# Mutating a nanobody against a transcription factor protein

The target is a transcription factor protein, or possibly one domain of it.

Target sequence: MIQGMETEQRVDLLLSLTNVRSESQISALKRHFVDGLNASACAAFEGIPESNFQRVIDRVQEVDAKIEQIKDLDWARFKSEK

Starting nanobody, numbered sequentially along the chain: QVQLVESGGGLVQAGGSLRLSCAASGSISNFFLMGWYRQAPGKQREVVATSFIGFPPDYADSVKGRFTISRDNDKNTVDLQMNNLKPEDTADYYCRAIRYEGGYYSEHYWGQGTQVTVSS

A model of the two together, with the target as the first chain:
Amino acid sequence: MIQGMETEQRVDLLLSLTNVRSESQISALKRHFVDGLNASACAAFEGIPESNFQRVIDRVQEVDAKIEQIKDLDWARFKSEK
Amino acid sequence: QVQLVESGGGLVQAGGSLRLSCAASGSISNFFLMGWYRQAPGKQREVVATSFIGFPPDYADSVKGRFTISRDNDKNTVDLQMNNLKPEDTADYYCRAIRYEGGYYSEHYWGQGTQVTVSS
Repeated sequence: MIQGMETEQRVDLLLSLTNVRSESQISALKRHFVDGLNASACAAFEGIPESNFQRVIDRVQEVDAKIEQIKDLDWARFKSEK
Repeated sequence: QVQLVESGGGLVQAGGSLRLSCAASGSISNFFLMGWYRQAPGKQREVVATSFIGFPPDYADSVKGRFTISRDNDKNTVDLQMNNLKPEDTADYYCRAIRYEGGYYSEHYWGQGTQVTVSS
């Protein structure tokens, strides 16, 4: 995921694959990936501990990495099946 | 409607300097975020530097110590001083502004971009 370059819809889909439910953490996550605030500023803005927020970032990034791997496998299949 | 207009791009030799400027026009002011992004050919757009109200400026690791963001809230401008430029800094540079409404809603504005080319 790229800081400040994601859509709310994509972030919501990724979150649906996690157990993250806190409104303040979800809002902080969108400030980071959609709006482009750094992790420290996001945590301060929502009044949550930065270490707790960093764990949320890491979890969403893990889900994203697996989705990107699936996309790469599908793209390779399309190129070979021409 | 808000318009962001970038200026200051151009061709420069490696080791040189450029100053980018971005002005926000229109009736809206007091943006929470003003900043700079860049996109090199064949790459994804990335954050370069951001200025937030109430926080220190943030920089990409690749530009720390070389680039300085500065902001004038009275003029609704954000500048990027780029020193010790490298060929890897070649990209289209985009101004961004964000205004918050109601604490959870954000309005995003992008400029049209200005090209920076750093020759070796």

Every structure here is predicted, and every verdict on binding is computed from those structures rather than measured.

## Ser106 to Asn

Changing Ser106 to Asn in CDR3 makes the nanobody less likely to bind, by the model. Serine hydrogen-bonds to the target's Asp35. Asparagine could also donate a hydrogen bond, but its longer reach may fit poorly, and the mutant has no reliable pose. The starting design remains the parent sequence.

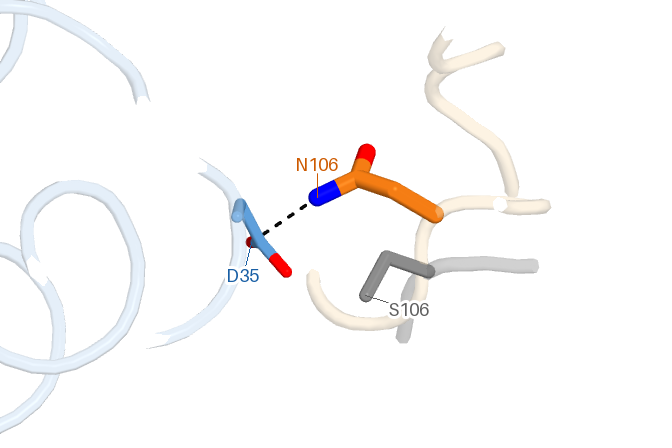
Ser106 to Asn beside Asp35, with the old side chain gray, the new one orange and target residues blue. These views use one predicted model apiece and draw its polar contacts as dashes; only those that persist from model to model count as bonds in the text.

## Glu107 to Asp

The model rates Glu107 to Asp, also in CDR3, less likely to bind. Glutamate has no stable contact with the target, and aspartate keeps its charge, yet the mutant cannot be placed confidently. Contacts do not explain this loss, and Glu107 stays.

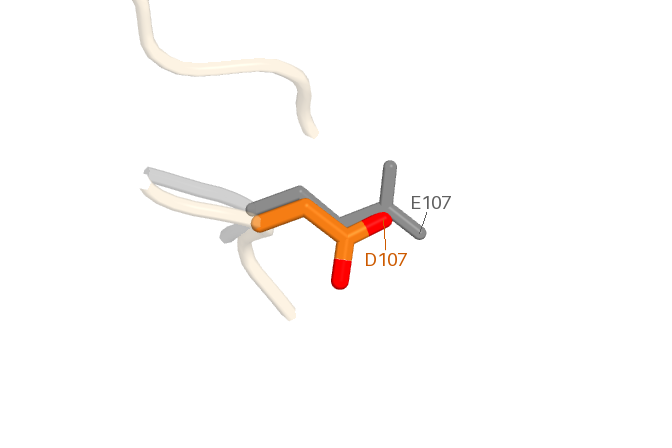
Glu107 to Asp, with no target residue near enough to draw.

## Phe32 to Tyr

With Phe32 to Tyr in CDR1, binding is predicted to be less likely. Phenylalanine rests against the target's Leu37 and Phe45. An added hydroxyl may be hard to accommodate on so bulky a side chain here, though the mutant's pose is too uncertain to tell. The mutation is dropped.

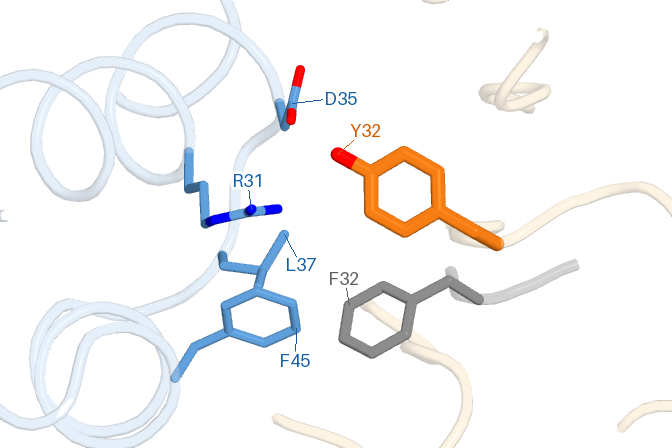
Phe32 to Tyr near the target's Arg31, Asp35, Leu37 and Phe45.

## Phe55 to Tyr

Phe55 to Tyr, in CDR2, lowers the modelled likelihood of binding. The original ring covers the target's Ala41 and Ala44, whose methyl side chains offer a hydroxyl no partner. That mismatch may be why no dependable pose emerges, and Phe55 stays.

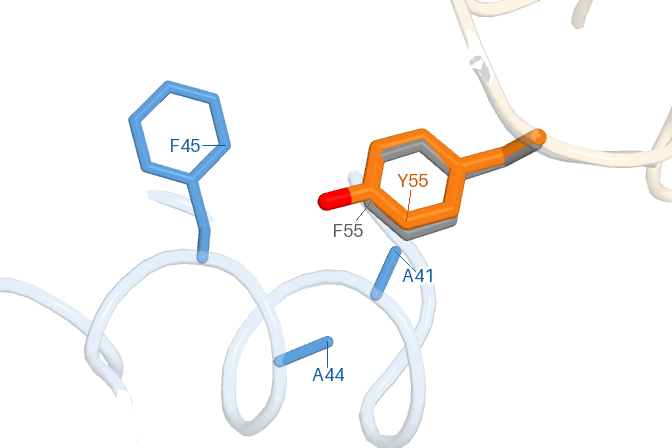
Phe55 to Tyr, laid onto the parent's pose, with the target's Ala41, Ala44 and Phe45.

## Phe55 to Leu

The Phe55 to Leu mutant is less likely to bind, according to the model. Leucine is nonpolar but lacks the broad, flat face that covers the two target alanines, and its placement is unresolved. Hydrophobicity alone appears insufficient, so the parent sequence stands.

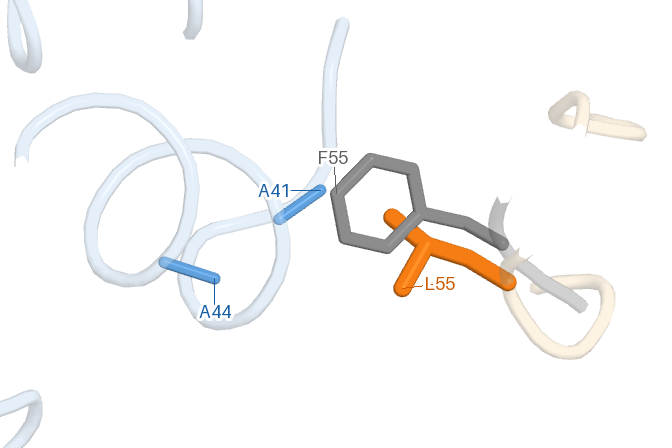
Phe55 to Leu beside the target's Ala41 and Ala44.

## Ser106 to Gly

Binding becomes less likely in the model with Ser106 to Gly. Glycine removes the hydroxyl that reaches the target's Asp35 and may also loosen CDR3. Without a trustworthy pose, these effects cannot be separated. Serine is retained.

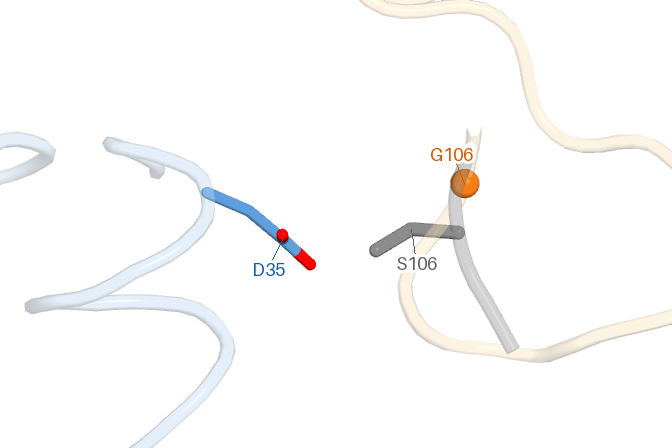
Ser106 to Gly beside the target's Asp35.

## Ser106 to Tyr

Ser106 to Tyr gives a mutant that the model finds less likely to bind. Tyrosine carries its hydroxyl far beyond where serine meets the target's Asp35, and the complex is again uncertain. With Asn and Gly, this suggests a preference for a short polar side chain. Ser106 stays.

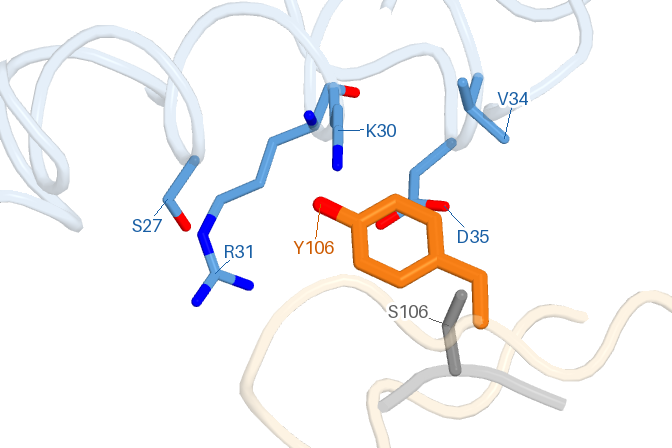
Ser106 to Tyr, laid onto the parent's pose, among the target's Ser27, Lys30, Arg31, Val34 and Asp35.

## Tyr104 to Glu

By the model, Tyr104 to Glu in CDR3 is less likely to bind. Tyrosine only grazes the target's Ser27, so that contact hardly explains why the mutant lacks a clear pose. The ring's loss or the new charge could be responsible. Tyrosine is kept.

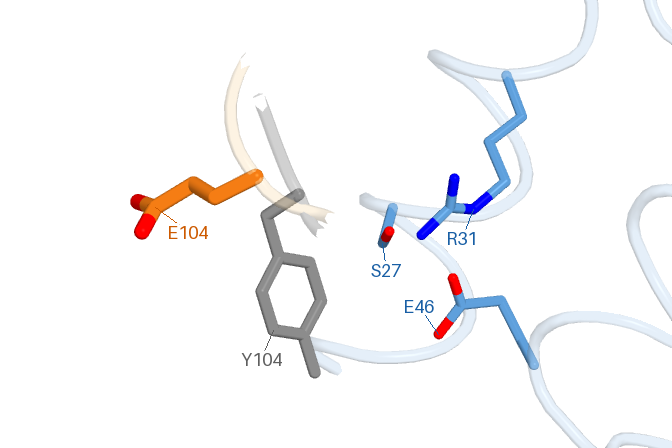
Tyr104 to Glu, laid onto the parent's pose, near the target's Ser27, Arg31 and Glu46.

## Phe32 to Asp

Phe32 to Asp makes the nanobody far more likely to bind, by the model. Aspartate gives up the ring's packing against the target's Leu37 and Phe45 and makes no lasting contact itself. Instead, the binder's Leu33 settles against Asp35 and Leu37, and its Phe52 reaches Phe45, although Ser106 loses its hydrogen bond to Asp35.

A bulky ring at position 32, whether Phe or Tyr, may keep these neighbours from seating well. This mutant becomes the parent sequence.

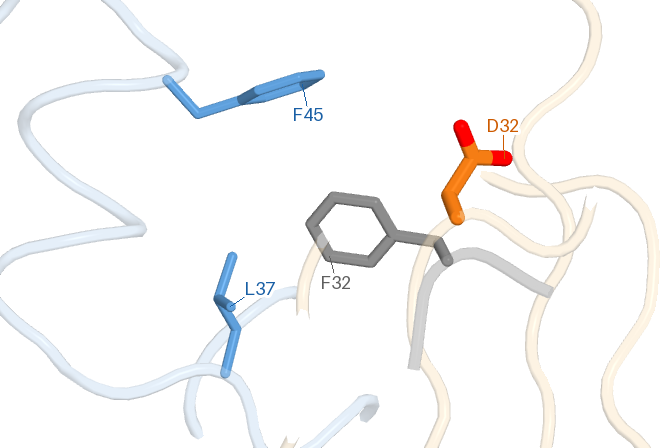
Phe32 to Asp near the target's Leu37 and Phe45.

## Leu33 to Tyr

The model judges Leu33 to Tyr, in CDR1, far less likely to bind. Leucine fits against the target's Asp35 and Leu37, whereas tyrosine meets Gly36 and Leu37. The binder's Tyr104 also loses its packing on the target's Arg31, suggesting that the larger side chain shifts the wider interface. Leu33 stays.

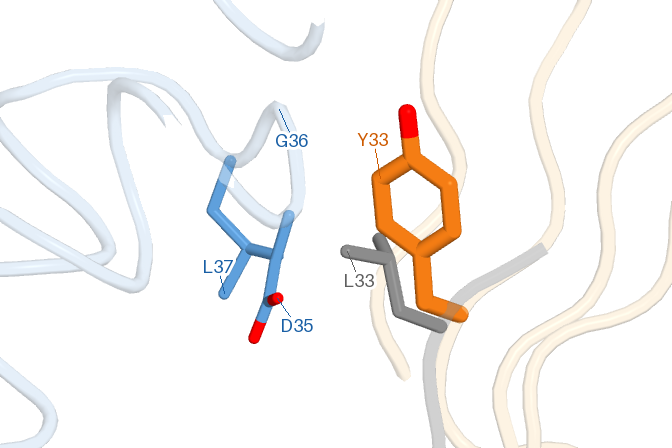
Leu33 to Tyr beside the target's Asp35, Gly36 and Leu37.

## Phe52 to Ile

With Phe52 to Ile in CDR2, predicted binding is far less likely. Both side chains touch the target's Leu37 and Phe45, but contacts disappear elsewhere: the binder's Leu33 leaves Asp35, Val47 leaves Gln3, and Tyr104 leaves Glu8. The flat ring probably holds the nanobody at an angle that a branched side chain cannot maintain. Phe52 is retained.

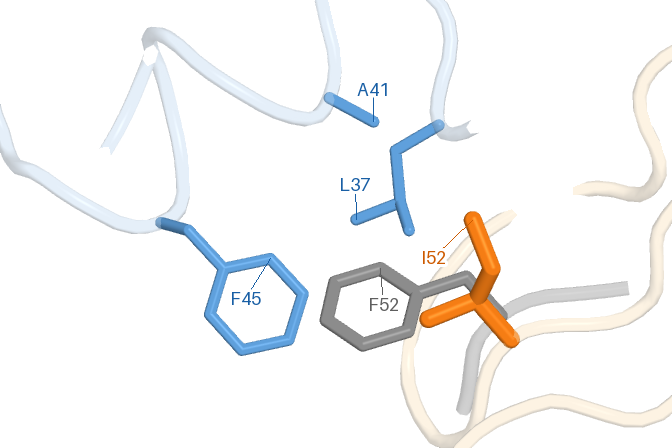
Phe52 to Ile beside the target's Leu37, Ala41 and Phe45.

## Phe55 to Met

Phe55 to Met comes out less likely to bind in the model. Methionine still reaches the target's Ala41 but misses Ala44, and the binder's Tyr104 comes away from Glu8, Lys30 and Arg31. A slender, flexible chain seems a poorer anchor than the ring, so the mutation is discarded.

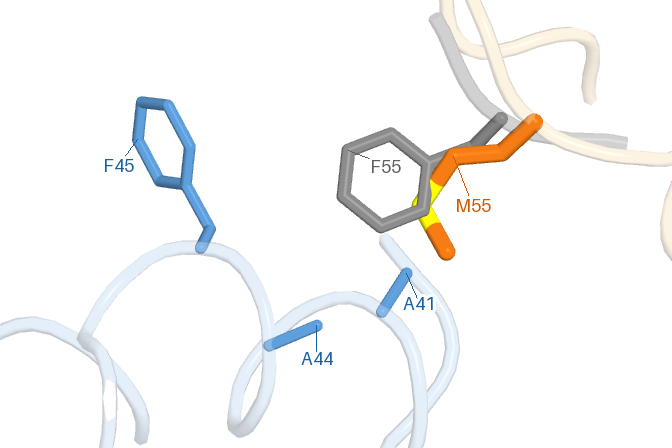
Phe55 to Met near the target's Ala41, Ala44 and Phe45.

## His108 to Met

Changing His108 to Met in CDR3 leaves the nanobody less likely to bind, as modelled. Histidine lies against the target's Val34 and Asp35 and hydrogen-bonds to the latter. Methionine has no side-chain donor and merely brushes both, while the binder's Tyr104 loses Glu8. The site seems to need polarity as well as packing, and His108 stays.

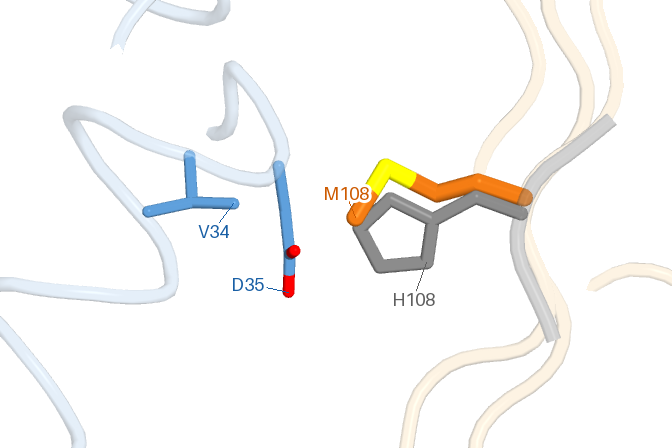
His108 to Met beside the target's Val34 and Asp35.

## Glu101 to Tyr

Glu101 to Tyr, in CDR3, is more likely to bind, by the model. Neither residue touches the target consistently, so contacts do not account for the gain. Removing a negative charge or altering the loop's preferred shape might contribute. The mutation joins Asp32 in the parent sequence.

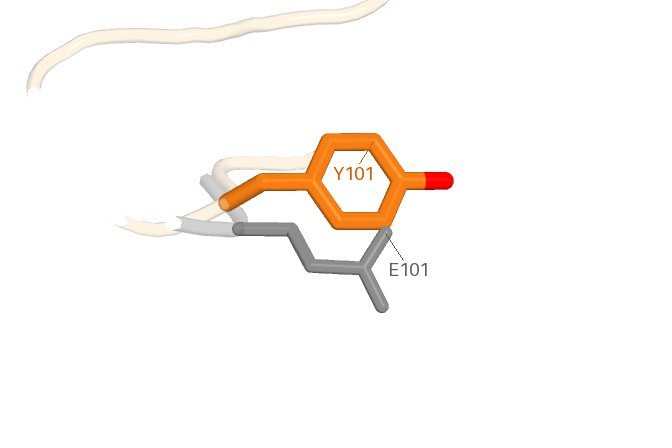
Glu101 to Tyr, with no target residue close enough to show.

## Tyr100 to Met

The modelled chance of binding rises with Tyr100 to Met in CDR3. Tyrosine packs against and hydrogen-bonds to the target's Asp35, while methionine lies against Arg31 and Phe45. The binder's Tyr101 gains a backbone hydrogen bond to Arg31, Ser106 regains its bond to Asp35, and His108 gains packing on Val34.

In exchange, the binder's Tyr37 loses a hydrogen bond to the Asp35 backbone, and Arg96 stops packing against that residue. Flexible methionine plausibly suits Phe45 and arginine's nonpolar stem while letting the loop resettle. It is carried forward.

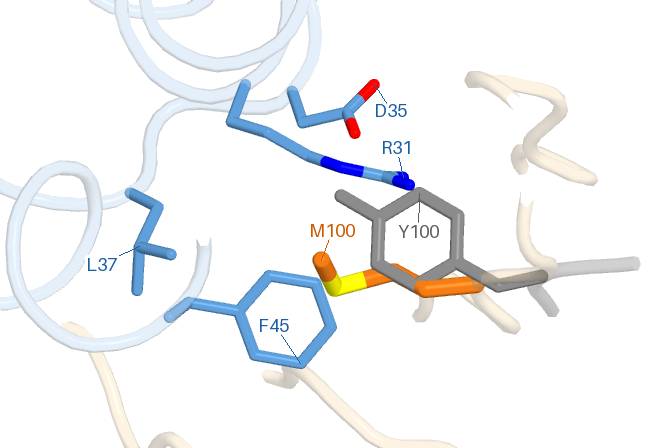
Tyr100 to Met among the target's Arg31, Asp35, Leu37 and Phe45.

## Ile98 to Val

Ile98 to Val, in CDR3, is about as likely to bind as the parent sequence, by the model. Both residues pack against the target's Asp35, and the binder's Leu33 adds a contact with Gly36. Isoleucine's extra carbon appears dispensable, but with no clear gain, Ile98 stays.

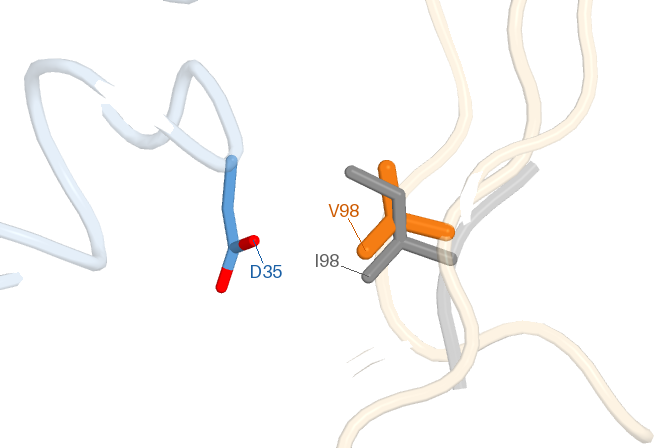
Ile98 to Val beside the target's Asp35.

## Phe55 to Ser

For Phe55 to Ser, the model finds binding less likely. Small, polar serine keeps no stable hold on the target, abandoning Ala41 and Ala44. Together with Tyr, Leu and Met, this points to a broad, wholly nonpolar ring as the best fit. The parent sequence is unchanged.

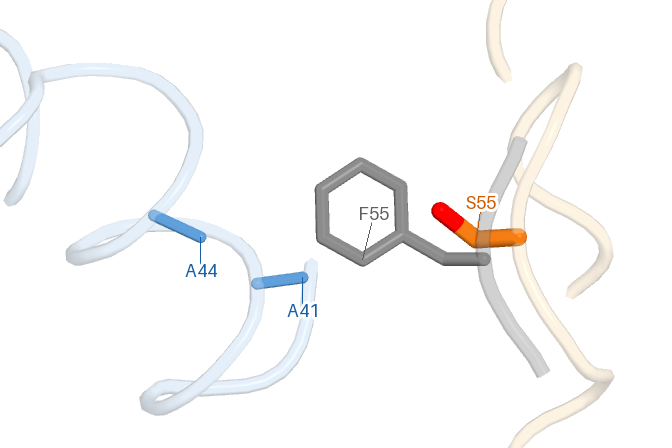
Phe55 to Ser near the target's Ala41 and Ala44.

## The resulting design

The best design combines Phe32 to Asp, Glu101 to Tyr and Tyr100 to Met. By the model, it is far more likely to bind than the starting nanobody, and its interface is predicted with confidence.

Final sequence: QVQLVESGGGLVQAGGSLRLSCAASGSISNFDLMGWYRQAPGKQREVVATSFIGFPPDYADSVKGRFTISRDNDKNTVDLQMNNLKPEDTADYYCRAIRMYGGYYSEHYWGQGTQVTVSS

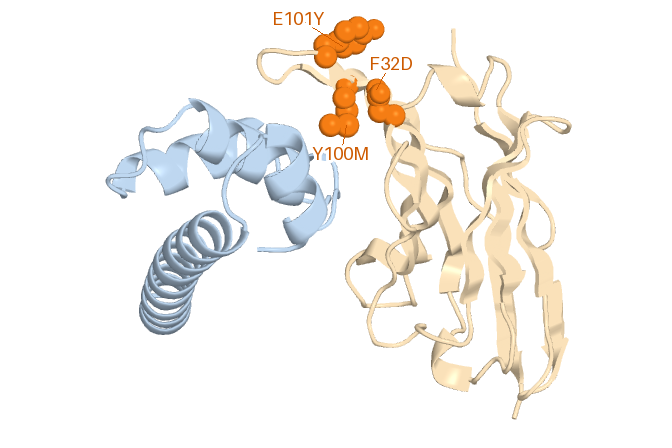
The final complex, with the target pale blue, the binder pale orange and the mutated side chains as orange spheres.

## What this target wants from a binder

The predictions favor hydrogen-bond donors around the target's Asp35. The binder's Tyr104, Ser106 and His108 all bond to it, while Arg96 reaches the backbone of Gly4, Val34 and Asp35. Tyr104 also spreads across Glu8, Ser27, Lys30 and Arg31, and Ser106 and the Tyr101 backbone bond to Arg31.

On the neighbouring nonpolar surface, they favor Phe52 against the target's Leu37 and Phe45, Phe55 over Ala41 and Ala44, compact Leu33 against Leu37, and flexible Met100 between Arg31 and Phe45. Position 98 accepts Ile or Val. Framework residues Tyr37, Gln44, Arg45, Val47 and Trp110 meet the target's N-terminal loop, and Asp58 meets Asn38, though none was mutated.

The predictions also favor Asp32 and Tyr101, although neither side chain makes a steady contact. They argue against an aromatic ring at binder position 32 or 33, replacing the phenylalanines at 52 and 55, shortening Glu107, and giving up the side chains at 104, 106 and 108 that surround the target's Asp35.